The surface this antibody Fv covers is a stretch of β-strands and a neighboring loop on an MBL fold hydrolase from an unclassified Ascovirus. The target may be just one domain of that protein. Every structure and outcome here is computed, and no binding has been measured.

Target sequence: MTTPIVNNDKYPMREISIDYGVDGNFTIYNLDPNNKVLKFVGVFKGARAEEMVKYNVRQVSSGVYMIWWYECRTSNIVHHVENFNTNTVYSTIFDRVNSIMYATKGNITNKILL

Starting design: VH: EVQLVESGPGLVKPSETLSLTCTVSRFSINYDYWTWIRQPPGKGLEWIGGIYVGLMTFYSSWAKSRVTISVDTSKNQFSLKLSSVTAADTAVYYCARKGLGIYNQPSGIDLWGQGTLVTVSS VL: DIQMTQSPSSLSASVGDRVTITCQSIKSSRHLRVGWYQQKPGKAPKLLIYEADKLQSGVPSRFSGSGSGTDFTLTISSLQPEDFATYYCAGDNLATELLTFGQGTKVEIK

This is the structural model for those sequences.
């Protein structure tokens, strides 16, 4: 059994904004980089969404990060692959209530370094 | 109907710690943002700080050095401790909830306790 | 911390008057959300307007909010007897979770 490597990496952004086109848009605020707490605010499929979560992050290559979290209010599990070189995000959302997985791609429209 | 009730001593001596508890009924505190606001007699509202349970606590700049906000989830309560009080800390203290602006909730302080007066006097 | 400057500090008005109260932040911020609150003597404040211009459920339509950037306004289109109260704006910064109230505006009967 290996000890998981969780939260060793630092997420590089204080704030990002993502445009998912018709699926919505979000701003993510990295509120506590040391304790890995973020808040997202936005619209998903026409409904406003906002939650504060504990996140996990891993740098997978230069400028490319995997970031993921659990949403207690919705029971969603969310994973992002965020490429700051191309300003693209690949997101998956597992809706545990309905047992449905969503996959979408977004563009990073704003980013602010720590 | 969700209710917030402040409780604690109404009189506190200078230099001591003001301690208040907010009891939340008919709603779990685990999923919202809970805050303390005060109002000195005849004066305006002053935000103290707030807590998103299990994640982060936030304080106004004046409060950071003297205030601790905490939670007891088993009692569905959150609390305020304000250290080293002076007469300037005499105020009505409100506990409240800030809504997150989802599912037709406002993104503002939409639920308030009735307030409790705390007097700092020898 | 956000600084919110509210004016006037007090005003006198008659029933039926249009009343305008302003609130100004020192800096413009896209993260700033402004709310308006009403407080009657001996009572807790009540949320009227959130996100600058959205009316809280159960609040009469004579109340409205407007503004963006640094300048925000609460308007009561036709003042009613129950509207004599003190009004507060509040600035809420979504990026920092810091909140600040304006100093209040007392609306009194003329």
């Amino acid at each position: 059994m290996t000890t998981p490597i969780v939260n060793n990496d630092k997420y590089p952004m204080r704030e990002i904004s993502i445009d998912y086109g018709v699926d919505g848009n979000f701003t993510i605020y990295n509120l506590d980089p040391n304790n890995k707490v973020l808040k997202f605010v936005g619209v998903f499929k026409g409904a406003r969404a906002e939650e504060m979560v504990k996140y996990n992050v891993r740098q997978v290559s230069s400028g490319v990060y995997m970031i993921w979290w659990y949403e207690c209010r919705t029971s969603n599990i969310v994973h992002h692959v965020e490429n700051f070189n191309t300003n693209t995000v690949y997101s998956t959302i597992f809706d545990r209530v309905n047992s449905i997985m969503y996959a979408t791609k977004g563009n990073i429209t704003n980013k602010i370094l720590l | 109907e969700v209710q917030l009730v402040e409780s604690g001593p109404g009189l506190v001596k200078p230099s001591e710690t003001l301690s208040l508890t907010c009891t939340v009924s008919r709603f779990s505190i685990n999923y919202d943002y809970w805050t303390w606001i005060r109002q000195p007699p005849g004066k305006g509202l002053e935000w103290i700080g707030g807590i998103y349970v299990g994640l982060m606590t936030f304080y106004s700049s004046w409060a950071k050095s003297r205030v601790t906000i905490s939670v007891d989830t088993s009692k569905n309560q959150f609390s305020l401790k304000l250290s080293s009080v002076t007469a300037a800390d005499t105020a009505v203290y409100y506990c409240a909830r800030k809504g997150l602006g989802i599912y037709n909730q406002p993104s503002g302080i939409d639920l308030w306790g009735q307030g409790t007066l705390v007097t700092v006097s020898s | 911390d956000i600084q919110m400057t509210q004016s006037p500090s007090s005003l006198s008005a008659s029933v039926g008057d249009r009343v305008t109260i302003t609130c100004q932040s020192i800096k413009s911020s896209r993260h700033l959300r402004v709310g308006w609150y009403q407080q009657k003597p001996g009572k807790a404040p009540k949320l009227l307007i959130y996100e600058a211009d959205k009316l809280q459920s159960g609040v009469p339509s004579r109340f409205s909010g407007s503004g963006s950037g640094t300048d925000f306004t609460l308007t009561i289109s036709s003042l009613q007897p129950e509207d004599f109260a003190t009004y507060y704006c509040a600035g809420d910064n979504l990026a920092t979770e810091l909140l600040t109230f304006g100093q209040g505006t007392k609306v009194e009967i003329k």

Residues are numbered sequentially along each chain, without an antibody numbering scheme. The starting design is the first running best.

Can tyrosine in place of heavy-chain Asp32 and asparagine in place of heavy-chain Gly101 be ordered without losing binding? Asp32 forms a salt bridge with the target's Arg73, and Gly101 grazes its Arg48. Yes, predicted binding holds steady. Asn101 rests against Arg48, perhaps offsetting the lost bridge, and the running best stays.

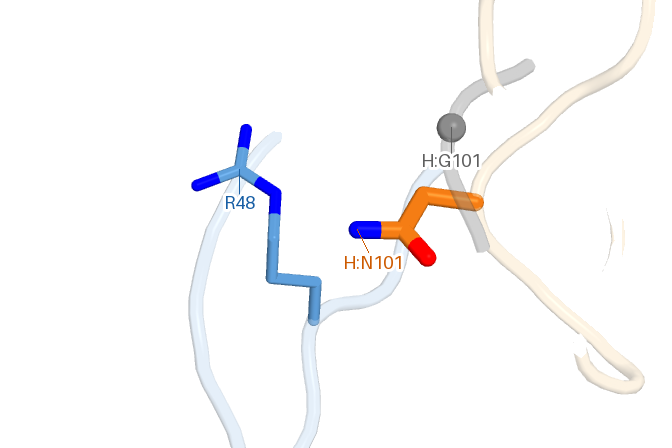
Asparagine in place of heavy-chain Gly101 beside the target's Arg48, with the old residue gray, the new orange and the target blue. These views use one predicted model apiece and draw its polar contacts as dashes; the text follows the consensus of the predictions, so the two can differ.

Does a variant with histidine in place of heavy-chain Tyr52 and tyrosine in place of light-chain Arg30 outperform the running best? Tyr52 touches the target's Met52, and Arg30 pairs with its Glu15. No, they are predicted to perform alike. His52 still meets Met52 and Tyr30 hydrogen-bonds to Glu15, so both jobs seem covered. Neither mutation is kept.

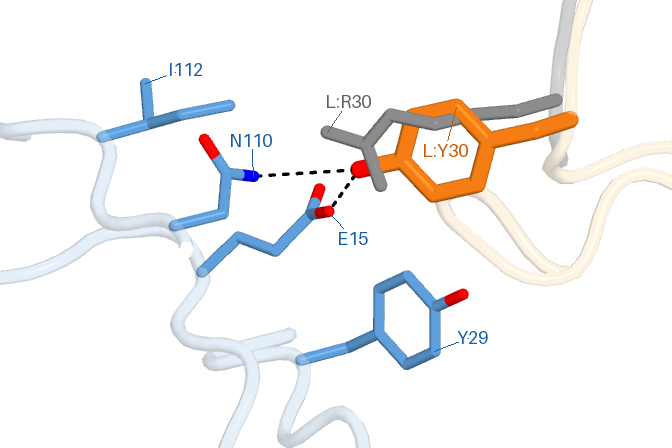
Tyrosine in place of light-chain Arg30, with the target's Glu15 and Tyr29.

What verdict describes tyrosine in place of heavy-chain Asp32 combined with aspartate in place of light-chain Glu51? The original acids bridge to the target's Arg73 and Arg48, respectively. Decline, the model predicts. Asp51 keeps its bridge, but Tyr32 finds no stable partner, and contacts with the target's Met52 and Lys39 disappear elsewhere. Neither mutation can be blamed alone.

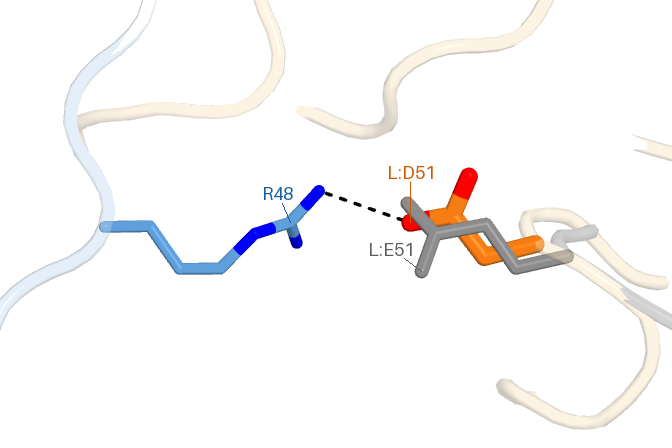
Aspartate in place of light-chain Glu51, with the target's Arg48.

How do asparagine in place of heavy-chain Tyr31 and leucine in place of heavy-chain Ile102 rate: helpful, harmful or neutral? Tyr31 lies against the target's Cys72 and Arg73, and Ile102 against its Ala49 and Arg73. Helpful, by prediction, and both enter the running best. Asn31 retains Cys72, Leu102 additionally reaches the target's Thr74, and heavy-chain Gln105 gains a hydrogen bond to Arg73. The pair may fit this loop more snugly.

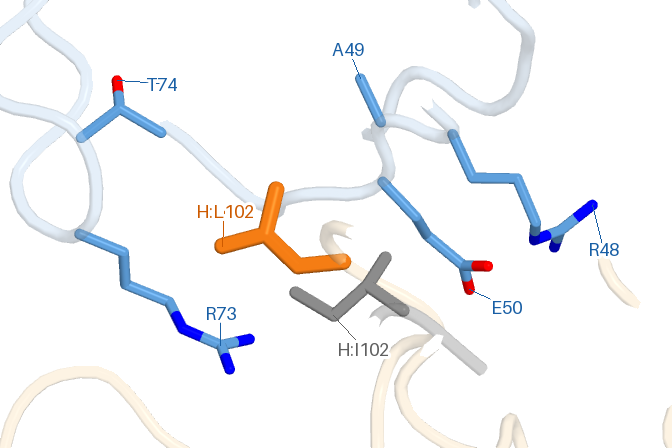
Leucine in place of heavy-chain Ile102, with the target's Ala49, Arg73 and Thr74.

Does phenylalanine in place of light-chain Ala95, which touches the target's Tyr29, improve binding, or is it a liability? It is a predicted liability. The ring also reaches the target's Arg14 and Leu31, but light-chain His31 loses its hydrogen bond to Tyr29. The added bulk probably disturbs the neighboring fit.

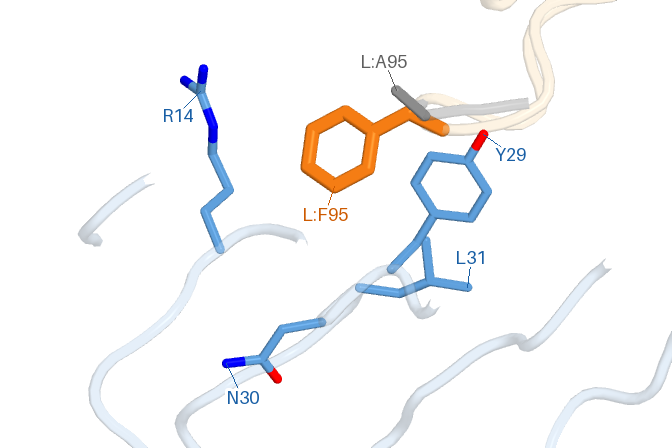
Phenylalanine in place of light-chain Ala95, with the target's Arg14, Tyr29 and Leu31.

Is it safe to order asparagine in place of heavy-chain Tyr52 with serine in place of heavy-chain Tyr103? Tyr52 meets the target's Met52, while Tyr103 touches its Ala47 and Thr74 and bonds backbone to backbone with Arg48. No, predicted binding drops. Asn52 still reaches Met52, but Ser103 has no lasting contact, and heavy-chain Leu100 and Leu102 each lose one. Removing both rings may loosen the interface.

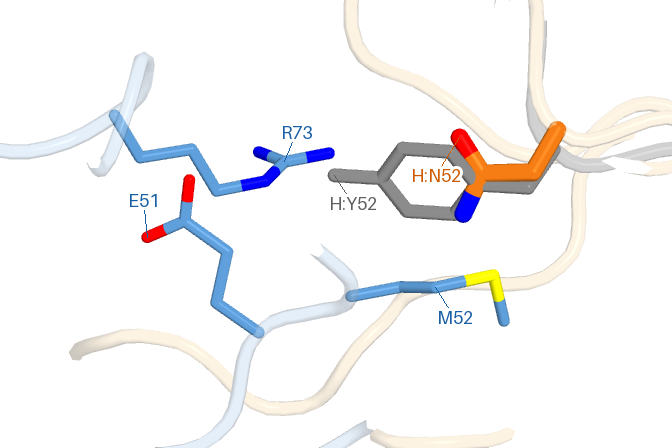
Asparagine in place of heavy-chain Tyr52, with the target's Met52 and Arg73.

Do valine in place of heavy-chain Asn31 and arginine in place of heavy-chain Asn104 beat the running best? Asn31 touches the target's Cys72, and Asn104 has no regular partner. No, the variant underperforms in the prediction. Val31 trades Cys72 for a backbone hydrogen bond to the target's Arg73, Arg104 stays unpaired, and heavy-chain Gly101 loses its bond to the target's Arg48. Extra positive charge may be unwelcome near these arginines.

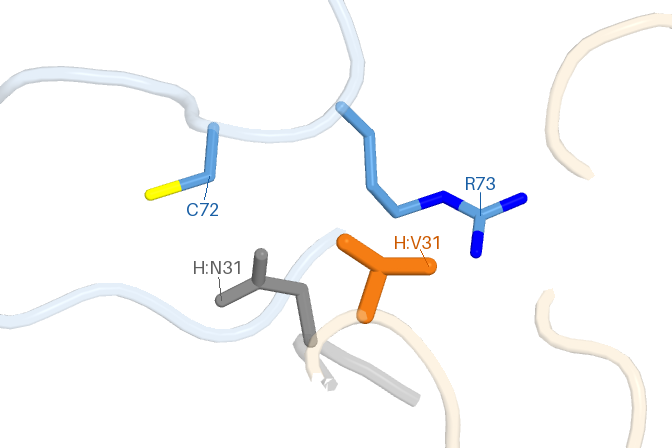
Valine in place of heavy-chain Asn31, with the target's Cys72 and Arg73.

What effect comes from glycine in place of heavy-chain Tyr103 and proline in place of light-chain Lys54? Tyr103 engages the target's Ala47, Arg48 and Thr74, whereas Lys54 holds nothing consistently. None is predicted, so neither is kept. Gly103 only brushes Arg48, and Pro54 has no partner. The ring at 103 appears dispensable, which casts some suspicion on Asn52 in the earlier variant.

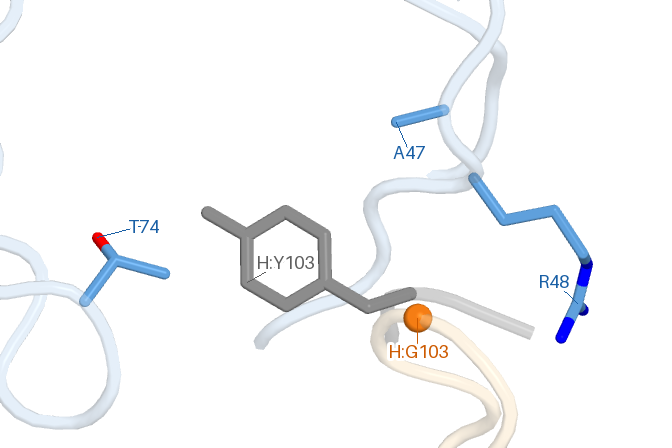
Glycine in place of heavy-chain Tyr103, with the target's Ala47, Arg48 and Thr74.

Do valine in place of light-chain His31 and phenylalanine in place of light-chain Leu94 help, hurt or do nothing? His31 hydrogen-bonds to the target's Glu15 and Tyr29, while Leu94 touches Tyr29 and makes a backbone hydrogen bond with its Lys39. They hurt, according to the model. Phe94 adds the target's Val41, but Val31 forms neither hydrogen bond, and light-chain Arg33 sits near the like-charged Lys39. The missing polar contacts are a plausible cause.

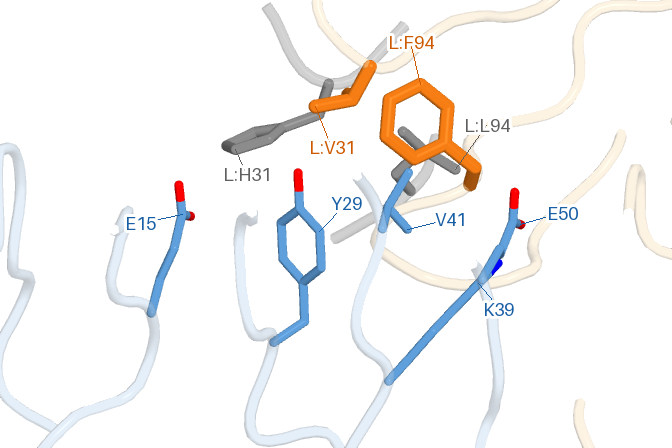
Valine in place of light-chain His31 and phenylalanine in place of light-chain Leu94, with the target's Glu15, Tyr29, Lys39 and Val41.

Are aspartate in place of heavy-chain Gln105 and asparagine in place of light-chain His31 an improvement or a liability? Gln105 hydrogen-bonds to the target's Arg73, and His31 to its Glu15 and Tyr29. They improve predicted binding, and both join the running best. Asn31 preserves the histidine's contacts, while Asp105 forms a salt bridge with Arg73 and a backbone hydrogen bond with the target's Arg48. An acid should suit this basic patch, though the credit cannot be divided.

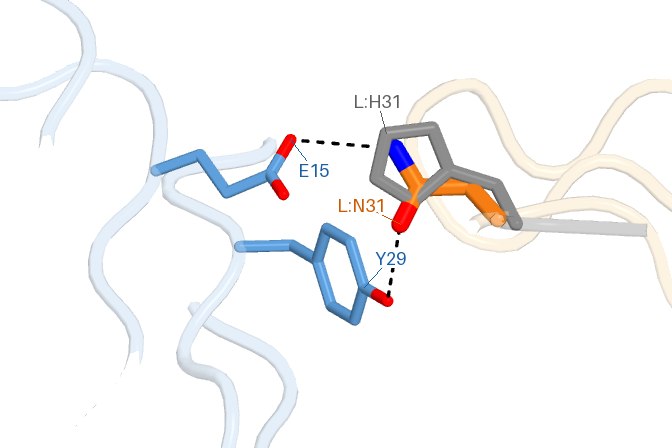
Asparagine in place of light-chain His31, with the target's Glu15 and Tyr29.

Can alanine in place of heavy-chain Gly99, which has no consistent target contact, be ordered without worry? Yes, binding is expected to improve, and this becomes the running best. Ala99 has no partner either, but light-chain Arg33 no longer crowds the target's like-charged Arg48. Alanine may steady the heavy-chain CDR3 loop by restricting its backbone.

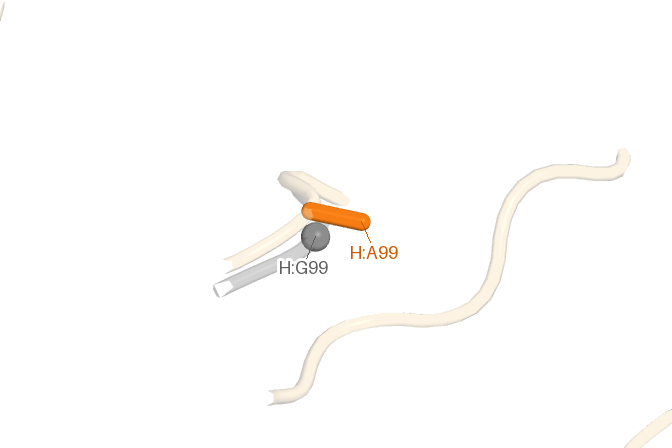
Alanine in place of heavy-chain Gly99, with no target residue near enough to draw.

Does the variant with proline in place of heavy-chain Leu100 and tyrosine in place of light-chain Arg33 outperform the running best? Both originals meet the target's Glu50, Arg33 through a salt bridge. No, its computed binding is weaker. Pro100 touches Glu50 and the target's Arg73, but Tyr33 merely skims Glu50. The lost bridge or proline's rigid backbone could be responsible.

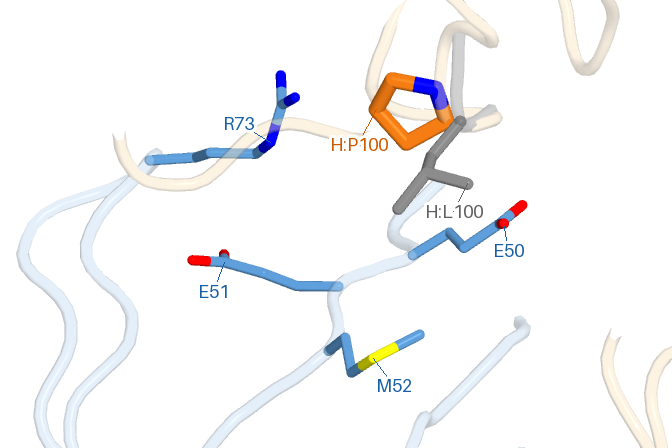
Proline in place of heavy-chain Leu100, with the target's Glu50 and Arg73.

Which word sums up the effect of arginine in place of light-chain Asn31, the hydrogen-bond partner of the target's Glu15 and Tyr29? None, in the prediction, and Asn31 stays. Arg31 lies against Tyr29 and bridges to Glu15, but light-chain Arg30 loses its own bridge there. One arginine apparently just takes over from the other.

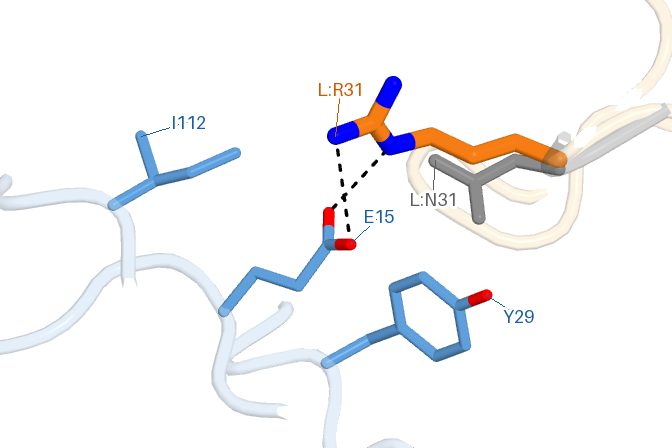
Arginine in place of light-chain Asn31, with the target's Glu15 and Tyr29.

Is tryptophan in place of light-chain Asn31, again facing the target's Glu15 and Tyr29, helpful, harmful or neutral? Harmful, with a large predicted loss. Trp31 presses against both and still hydrogen-bonds to Glu15. The bond to Tyr29 goes, but arginine shed that without penalty, so the large, rigid ring is the likelier problem.

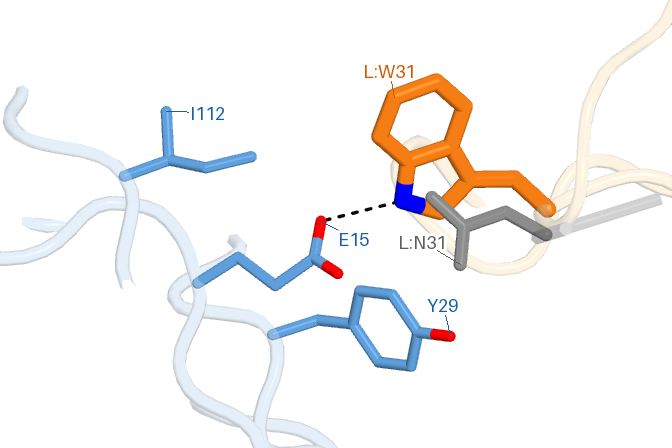
Tryptophan in place of light-chain Asn31, with the target's Glu15 and Tyr29.

Do isoleucine in place of heavy-chain Asp32 and histidine in place of heavy-chain Tyr103 improve binding, or are they a liability? Asp32 bridges to the target's Arg73, while Tyr103 touches its Ala47 and makes backbone bonds with Arg48. Neither: the prediction is neutral, and the running best stands. His103 keeps those bonds, and Ile32 hardly reaches Arg73. Heavy-chain Asp105 may satisfy that arginine alone.

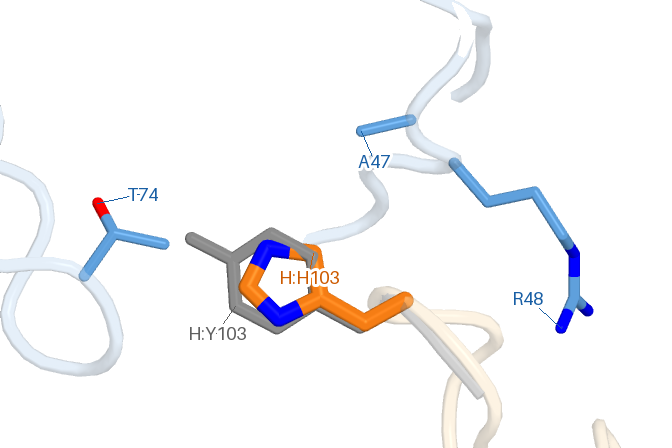
Histidine in place of heavy-chain Tyr103, with the target's Ala47 and Arg48.

Can aspartate in place of light-chain Glu51, the salt-bridge partner of the target's Arg48, be ordered by itself without losing binding? Yes, predicted binding holds steady, and Glu51 stays. The shorter acid keeps the bridge, so charge seems to matter more than length.

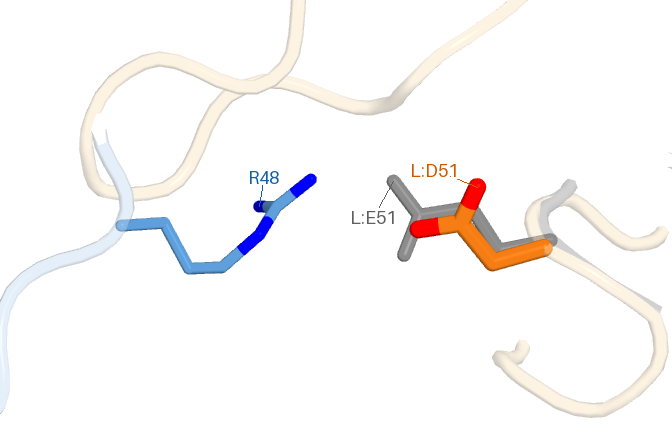
Aspartate in place of light-chain Glu51, with the target's Arg48.

The best design overall carries heavy-chain Asn31, Ala99, Leu102 and Asp105 with light-chain Asn31. It is predicted to bind far better than the start, and its modelled interface is confident.

Final design: VH: EVQLVESGPGLVKPSETLSLTCTVSRFSINNDYWTWIRQPPGKGLEWIGGIYVGLMTFYSSWAKSRVTISVDTSKNQFSLKLSSVTAADTAVYYCARKALGLYNDPSGIDLWGQGTLVTVSS VL: DIQMTQSPSSLSASVGDRVTITCQSIKSSRNLRVGWYQQKPGKAPKLLIYEADKLQSGVPSRFSGSGSGTDFTLTISSLQPEDFATYYCAGDNLATELLTFGQGTKVEIK

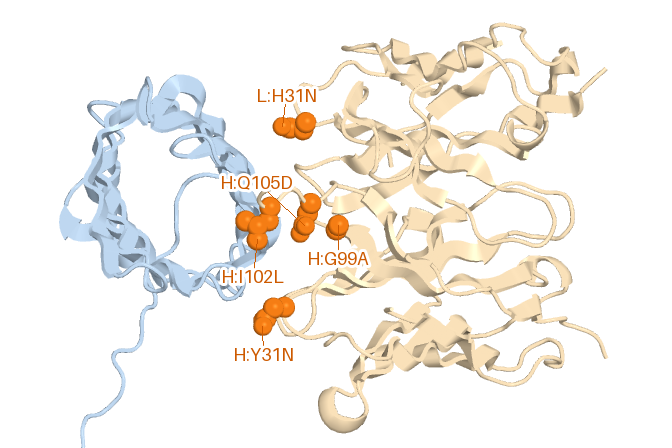
The whole final complex, with the target pale blue, the binder pale orange and the changed side chains as orange spheres.

The predictions favor matching this target's charges: acids at heavy-chain 105 and light-chain 51 for its Arg73 and Arg48, and light-chain Arg30, Arg33 and Glu97 opposite its Glu15, Glu50 and Lys39. Heavy-chain Tyr52, Leu55, Met56 and Phe58 cover the greasy patch around the target's Val37 and Met52, though only position 52 is varied here.

They also favor heavy-chain Asn31 and Leu102 together against the target's Cys72 to Thr74 loop, and alanine at heavy-chain 99. Heavy-chain 103 looks tolerant of other side chains. Near the target's Tyr29, the preference is for a compact or flexible hydrogen-bonding residue at light-chain 31 and a small one at light-chain 95. Avoid bulky rings at those two positions, where extra contact comes with weaker predicted binding.